# Reading a nanobody interface with RsfS

Our target is RsfS, a bacterial ribosomal silencing factor that keeps the ribosomal subunits from joining. The site we are looking at is a patch of loops and neighbouring strands, where hydrophobic side chains lie among acidic ones.

Here is the target: MDNISQNEKLSTIVKALDSKRAEDIRIIEIGDLSIVADYFVIANGTSSTQTKALAEEVEFKMSQIGIEPNRTEGYQGATWVVLDYGDIIVHVFYKETRDHYNLERLWSDGKDIDVKQFLPDEPQD

And here is the starting nanobody: QLQLVESGGGLVQAGGSMRLSCAASRNIDDYAVGWHRQAPGKQRELVAKIRYDYPRYADSVKGRFTISRDNTKNTVYLQMNSLKVEDTAVYYCAAAESIFAPLYWGQGTQVTVSS

Predicted complex (target, then binder):
């Protein structure tokens, strides 16, 4: 599957994070600001266990569409896991670590992409 | 320290072609590499970038410029075709190993497109 669009990759990542109840999923378009990537996807869990599970779910779902990360970092500590998919970098934080580093502020010149476009309206449950 | 040296700039007629080179002082296979340009009185802007096998281009150059790399020579190229006067700028090569690593810059090479 070598022609998977960025939107499909973003959709897969966001749905994986949402399925494990990640908090505050954000997408920042940074492609005009960075030579490294086009998008950050940022979310947090409320424990290191959840943080690791969130990152593992993203990897699992991306693998199902034939995409493996080029590099992963931070699984041992599980306070800031980085999944490097090349054009998209996924940051899964433990909540306090997210608040400490405030990556969104550092990249505030980026364009915030509405994540709701990737999440269907669900019945209340 | 990573060092980057640009070459290949100069004067060219509108509609012409030019190839810029960015030679790295060591292996950059895992680095993202980008070409930026700065015209007089304007802010530096990203023109093209490549990481792994994923090239990306600014809309203003899409279809005219091609970024490529030769990892055996630690060199990244920018092939510029159908040049326009508005492409006149100092072109800078930049490289980073990751989003958290230092951004290294070359010294720049002047490209001048005459009408």
């Amino acid at each position: 599957m070598d022609n998977i669009s960025q939107n499909e990759k973003l959709s897969t990542i966001v749905k994986a994070l949402d399925s494990k109840r990640a908090e505050d999923i954000r997408i920042i378009e940074i492609g005009d600001l960075s030579i490294v990537a086009d998008y950050f996807v940022i979310a947090n869990g409320t424990s290191s266990t959840q943080t690791k599970a969130l990152a593992e779910e993203v990897e699992f779902k991306m693998s199902q569409i034939g995409i493996e990360p080029n590099r992963t970092e931070g699984y041992q500590g599980a306070t800031w896991v980085v999944l490097d998919y090349g054009d998209i970098i996924v940051h899964v934080f433990y909540k306090e670590t997210r608040d400490h580093y405030n990556l969104e502020r550092l990249w505030s010149d980026g364009k915030d992409i509405d994540v709701k476009q990737f999440l269907p309206d669900e019945p209340q449950d | 320290q990573l060092q980057l040296v640009e070459s290949g700039g100069g004067l060219v007629q509108a509609g012409g072609s030019m190839r810029l080179s960015c030679a790295a002082s060591r292996n950059i296979d895992d680095y993202a590499v980008g070409w930026h340009r700065q015209a007089p009185g304007k802010q530096r802007e990203l023109v093209a970038k490549i990481r792994y096998d994923y090239p990306r281009y600014a809309d203003s150059v899409k279809g005219r410029f091609t970024i490529s790399r030769d990892n055996t020579k630690n060199t990244v190229y920018l092939q510029m075709n159908s040049l326009k006067v508005e492409d006149t700028a100092v072109y800078y090569c930049a490289a980073a190993e990751s989003i958290f690593a230092p951004l290294y810059w070359g010294q720049g090479t002047q490209v001048t497109v005459s009408s």

Numbering runs sequentially along each chain, with no antibody scheme. Every structure and binding effect here is a computed estimate that experiments would have to confirm.

At the start, all three binder CDRs gather around the target loop carrying Ile35 and Val36. Each step modifies the incumbent, the best design so far.

## 1. Positions 32 and 52

We change alanine 32 to histidine in CDR1 and tyrosine 52 to arginine in CDR2, and the predicted effect is neutral. Histidine keeps alanine's packing against target Ile35 and Val36 and adds hydrogen bonds to their backbone. Arginine gives up tyrosine's hydrogen bond to target Asp84, and the nanobody shifts. Gains and losses may cancel; the incumbent stays.

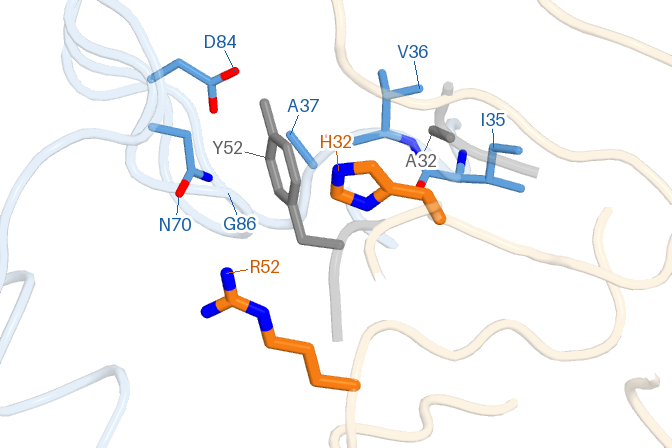
Alanine 32 to histidine and tyrosine 52 to arginine, old side chains gray and new orange, with target Ile35, Val36, Asn70 and Asp84 in blue. Here and below, any dashes link polar atoms that lie close in one sampled model; the text follows the consensus of the predictions, so the two can differ.

## 2. Position 52

Changing tyrosine 52 to phenylalanine leaves the ranking about level. The ring still rests against target Asn70 and Gly86, so the hydroxyl's lost bond to Asp84 seems to matter little. We keep tyrosine.

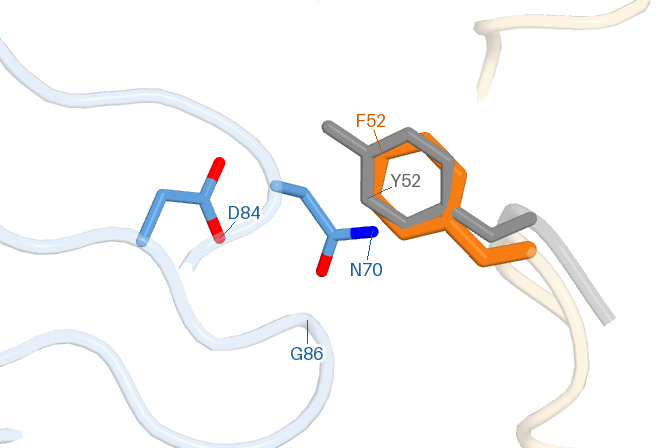
Tyrosine 52 to phenylalanine, beside target Asn70, Asp84 and Gly86.

## 3. Position 52

Now take tyrosine 52 to alanine: the variant ties in silico and is set aside. The ring's contacts disappear, while binder Leu46 picks up target Asp32 and Ile35, perhaps compensating.

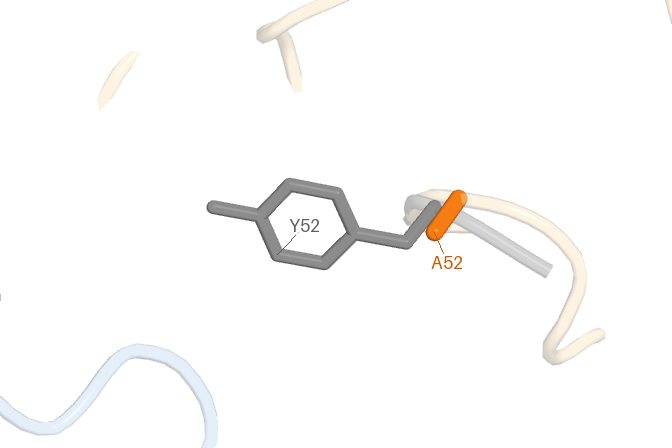
Tyrosine 52 to alanine, with the old binder laid onto the new pose.

## 4. Position 54

For tyrosine 54 to phenylalanine, also in CDR2, we expect similar binding. Either ring lies against target Gly86, suggesting the hydroxyl adds little in this design. The incumbent holds.

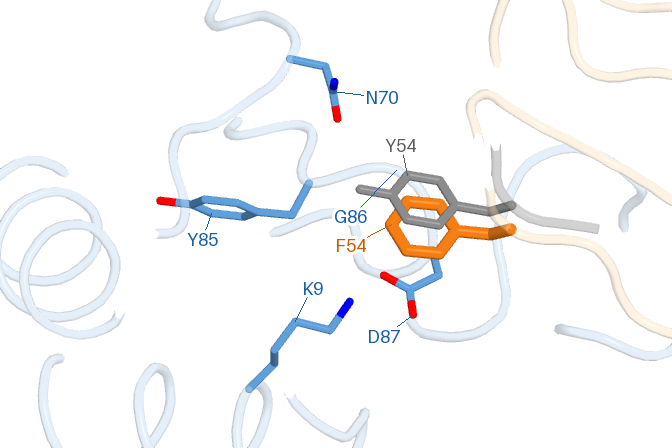
Tyrosine 54 to phenylalanine, near target Tyr85, Gly86 and Asp87.

## 5. Position 56

With arginine 56 to aspartate, the predicted effect is strongly negative. This CDR2 arginine forms salt bridges with target Asp38 and Asp87, whereas the variant cannot be placed reliably. An acid facing acids probably turns attraction into repulsion, and arginine stays.

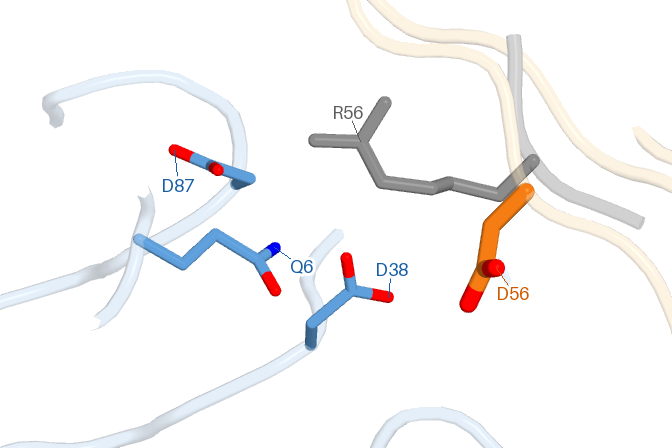
Arginine 56 to aspartate, with target Gln6, Asp38 and Asp87.

## 6. Position 96

In CDR3, alanine 96 to methionine underperforms in silico. Alanine only grazes target Ile35 and Val36. Methionine presses against both, but binder Leu103 loses its contact with Ile35. The longer side chain may displace a useful neighbour, and we keep alanine.

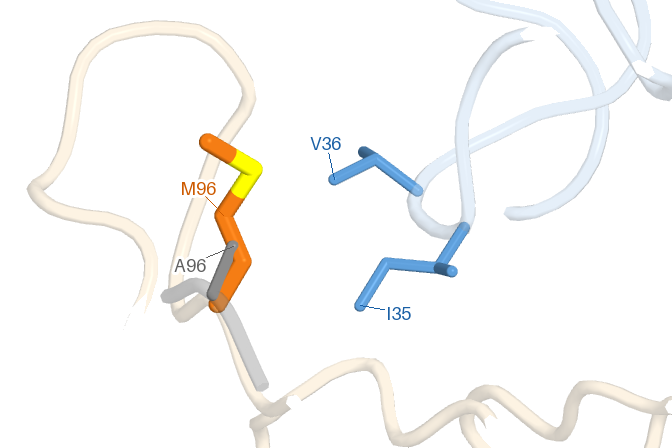
Alanine 96 to methionine, beside target Ile35 and Val36.

## 7. Position 32

Alanine 32 to valine is expected to give a much weaker binder. Alanine's methyl sits against target Ile35 and Val36; with valine, no dependable pose emerges. Branching close to the backbone may be the trouble, since the larger histidine, which branches further out, is tolerated in step 1's shifted pair.

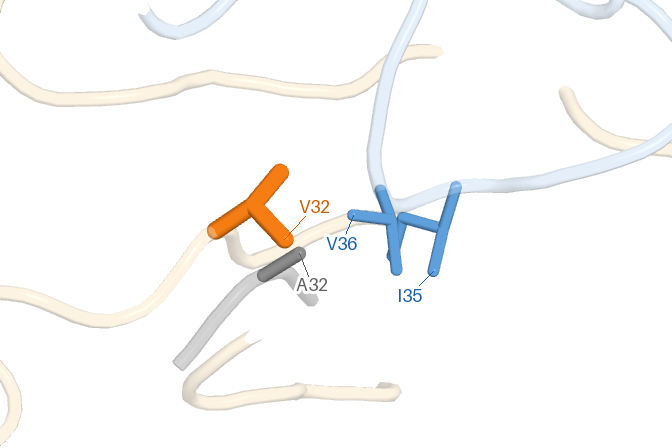
Alanine 32 to valine, beside target Ile35 and Val36.

## 8. Position 33

Next door, valine 33 to isoleucine ranks alongside the incumbent. Both residues merely brush target Ile35. Binder Ala96 gains packing there without evident benefit, so valine remains.

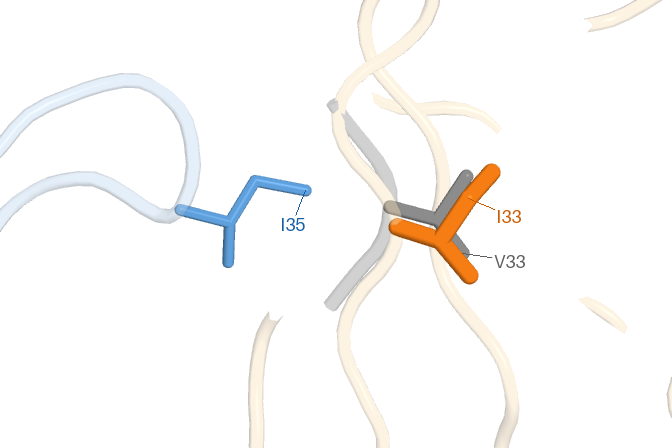
Valine 33 to isoleucine, near target Ile35.

## 9. Position 49

Changing lysine 49 to glutamine ranks far lower. Look at what this CDR2 lysine does: it donates hydrogen bonds to the backbone of target Gly31, Ser34 and Ala37, lies against Ile35 and pairs with Asp38. Shorter and uncharged, glutamine probably cannot reproduce that network, and the variant has no convincing pose.

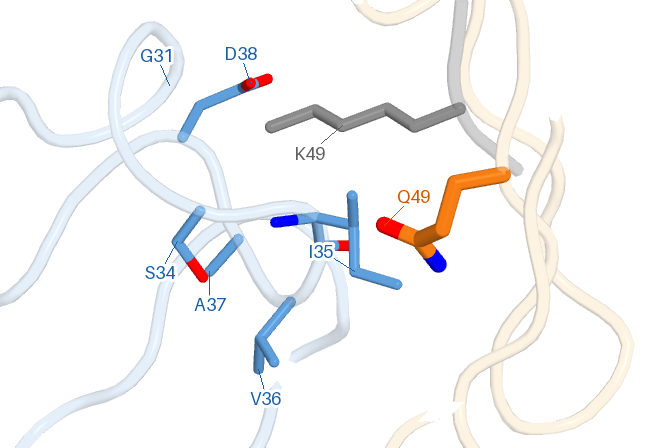
Lysine 49 to glutamine, with target Gly31, Ser34, Ala37 and Asp38.

## 10. Position 32

Alanine 32 to glycine outperforms the incumbent in silico. Its contact with target Ile35 and Val36 becomes faint, binder Ala96 settles against Ile35, and binder Tyr52 loses its bond to target Asp84. Removing the methyl may let the target loop seat more comfortably. We carry Gly32 forward.

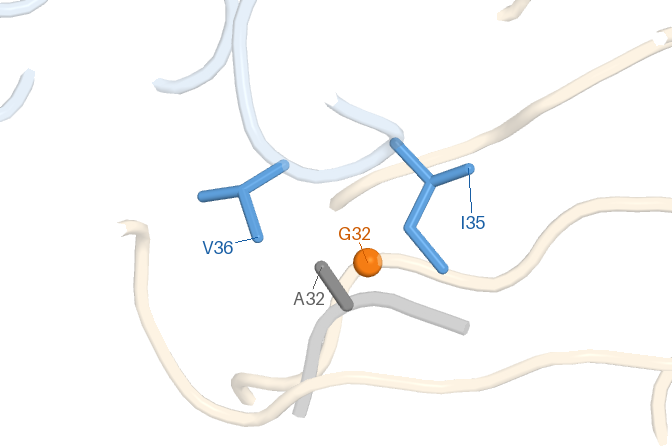
Alanine 32 to glycine, beside target Ile35 and Val36.

## 11. Position 34

For glycine 34 to isoleucine in CDR1, the predicted effect is large and negative. Glycine just reaches target Ile35, and the variant's placement is uncertain. There is probably no room for a bulky side chain, so glycine stays.

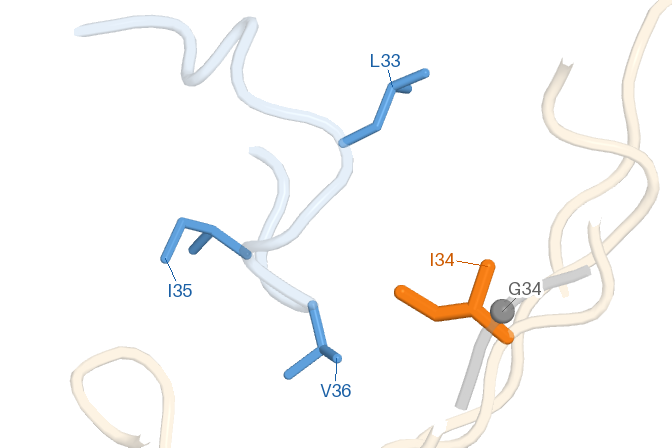
Glycine 34 to isoleucine, near target Leu33, Ile35 and Val36.

## 12. Positions 33 and 49

Together, valine 33 to isoleucine and lysine 49 to tyrosine underperform badly in silico. No reliable pose remains. Isoleucine alone is neutral in step 8, so suspicion falls on losing lysine's backbone bonds and its salt bridge to target Asp38, although tyrosine is never tested alone.

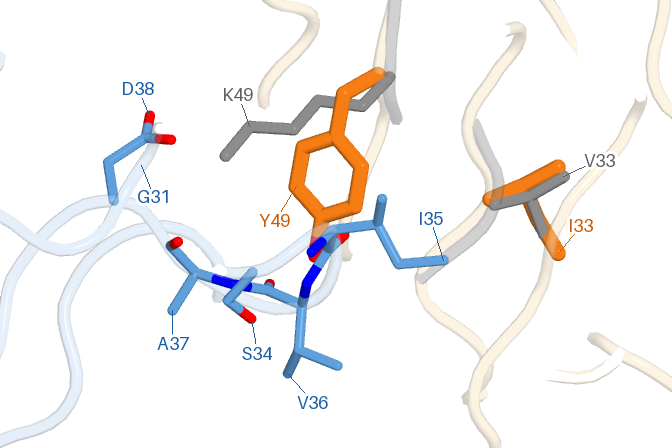
Valine 33 to isoleucine and lysine 49 to tyrosine, laid onto the earlier pose near target Ile35 and Asp38.

## 13. Position 52

Tyrosine 52 to asparagine ranks lower and is dropped. Packing against target Asn70 and Gly86 dwindles to a light touch on Asn70, and binder Tyr54 loses target Gly86 and Asp87. Yet alanine is tolerated here in the starting design, so ring loss alone is an incomplete explanation.

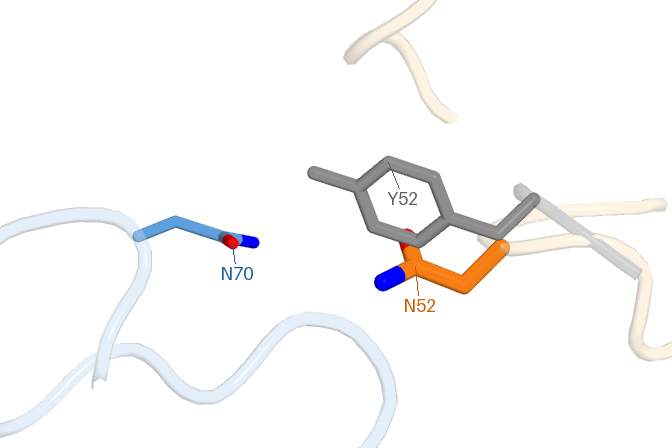
Tyrosine 52 to asparagine near target Asn70, with the old binder laid onto the new pose.

## 14. Position 31

With tyrosine 31 to tryptophan, we expect a stronger binder. Neither CDR1 residue makes lasting contact with the target. Elsewhere, binder Tyr52 regains its bond to target Asp84, and binder Arg56 pairs with target Glu29, so the benefit may be indirect. Trp31 joins the incumbent.

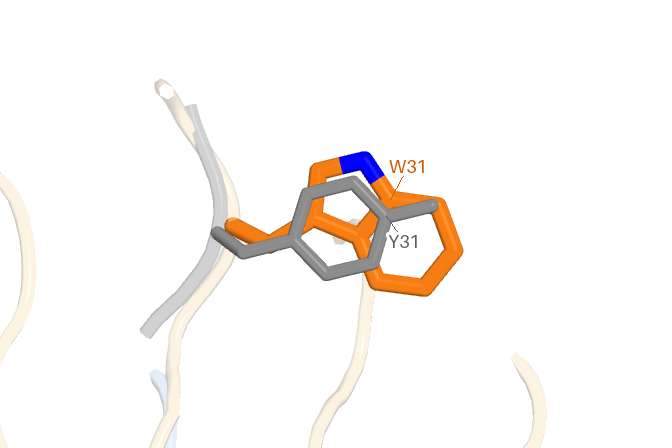
Tyrosine 31 to tryptophan, with no target residue close enough to draw.

## 15. Position 55

Proline 55 to threonine makes no appreciable predicted difference. This CDR2 position has no steady target partner either way, and the incumbent is unchanged.

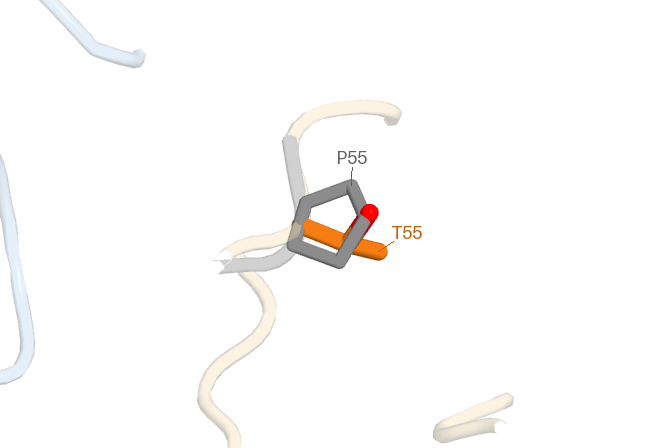
Proline 55 to threonine, with no target residue close enough to draw.

## 16. Positions 51 and 100

We combine arginine 51 to lysine with phenylalanine 100 to asparagine, and the design ranks far lower. In CDR2, lysine preserves the contact with target Val36 and the salt bridge to Asp84. In CDR3, asparagine loses the ring's packing against target Trp80 and Leu103. That hydrophobic loss looks the likelier cause, but neither change is isolated, and neither is kept.

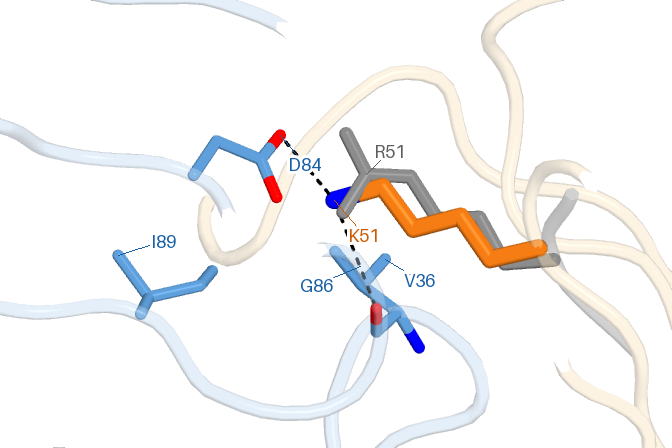
Arginine 51 to lysine, with target Val36, Asp84, Gly86 and Ile89.

## 17. Positions 53 and 55

For aspartate 53 to glycine with proline 55 to threonine, the predicted effect is positive. Neither old residue holds the target, nor does threonine. Glycine skims target Met1, and binder Tyr54 gains a hydrogen bond to target Asp2 as binder Tyr52 loses its own to Asp84.

Because threonine alone is neutral, glycine probably drives the gain, perhaps by freeing the CDR2 backbone or removing a negative charge near an acidic surface. Both changes go forward.

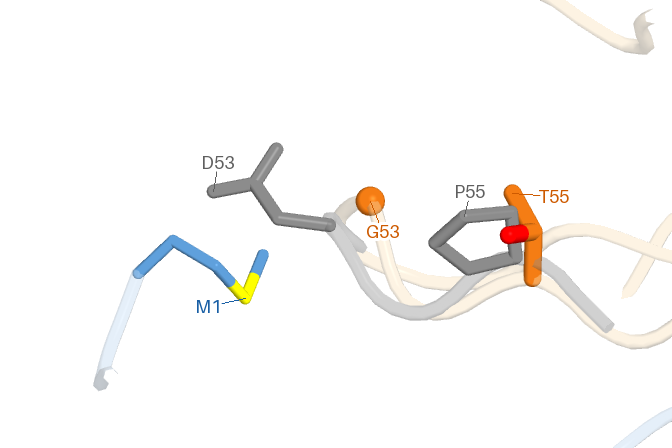
Aspartate 53 to glycine and proline 55 to threonine, with target Met1.

## 18. Positions 54 and 55

Tyrosine 54 to serine with threonine 55 to isoleucine is expected to bind more weakly. Tyrosine touches target Met1, Gly86 and Asp87 and bonds to Asp2; serine retains only Asp87. Position 55 still has no steady partner, while binder Ala96 and Leu103 lose target Ile35. The missing ring is a plausible cause, though isoleucine may contribute. The incumbent stands.

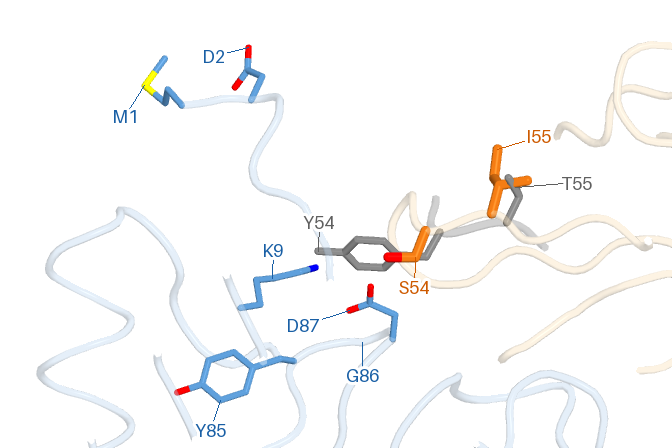
Tyrosine 54 to serine and threonine 55 to isoleucine, near target Met1, Asp2, Gly86 and Asp87.

## 19. Position 49

Lysine 49 to leucine underperforms by a wide margin in silico, leaving no trustworthy pose. Leucine can neither hydrogen-bond to the target loop through its side chain nor pair with target Asp38, so hydrophobic bulk alone seems insufficient.

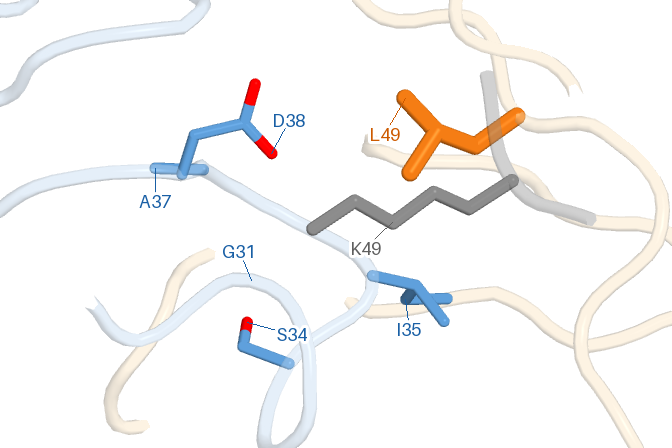
Lysine 49 to leucine, with target Gly31, Ser34, Ile35, Ala37 and Asp38.

## What the target asks for

The best design comes from step 17, carries Trp31, Gly32, Gly53 and Thr55, and ranks far above the start, with a confidently predicted interface.

Its sequence is: QLQLVESGGGLVQAGGSMRLSCAASRNIDDWGVGWHRQAPGKQRELVAKIRYGYTRYADSVKGRFTISRDNTKNTVYLQMNSLKVEDTAVYYCAAAESIFAPLYWGQGTQVTVSS

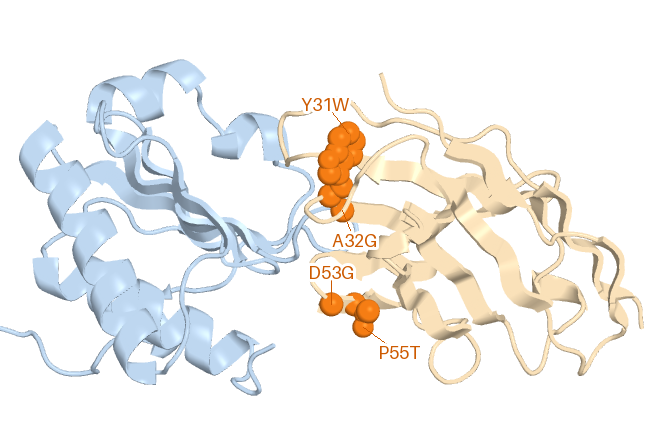
The final complex, with the target pale blue, the binder pale orange and side chains that differ from the start as orange spheres.

So what do the predictions favor? First, positive charge in CDR2: Lys49 against the target loop's backbone and Asp38, Arg51 at target Asp84, and Arg56 among target Glu29, Asp32 and Asp38.

Second, they favor small binder residues around target Ile35 and Val36: glycine at 32 and 34, and alanine at 96. Larger hydrophobic groups sit around these, with binder Ile99 on target Val36, Phe40 and Trp107, and binder Phe100 on target Trp80, His91 and Leu103. Binder Tyr52 and Tyr54 cover target Gly86, with 52 fairly tolerant of replacement, while Trp31 and Gly53 appear to help indirectly.

The predictions argue against replacing binder Lys49, putting an acid at 56, placing valine at 32 or bulk at 34 and 96, and trading the interface rings for small polar side chains.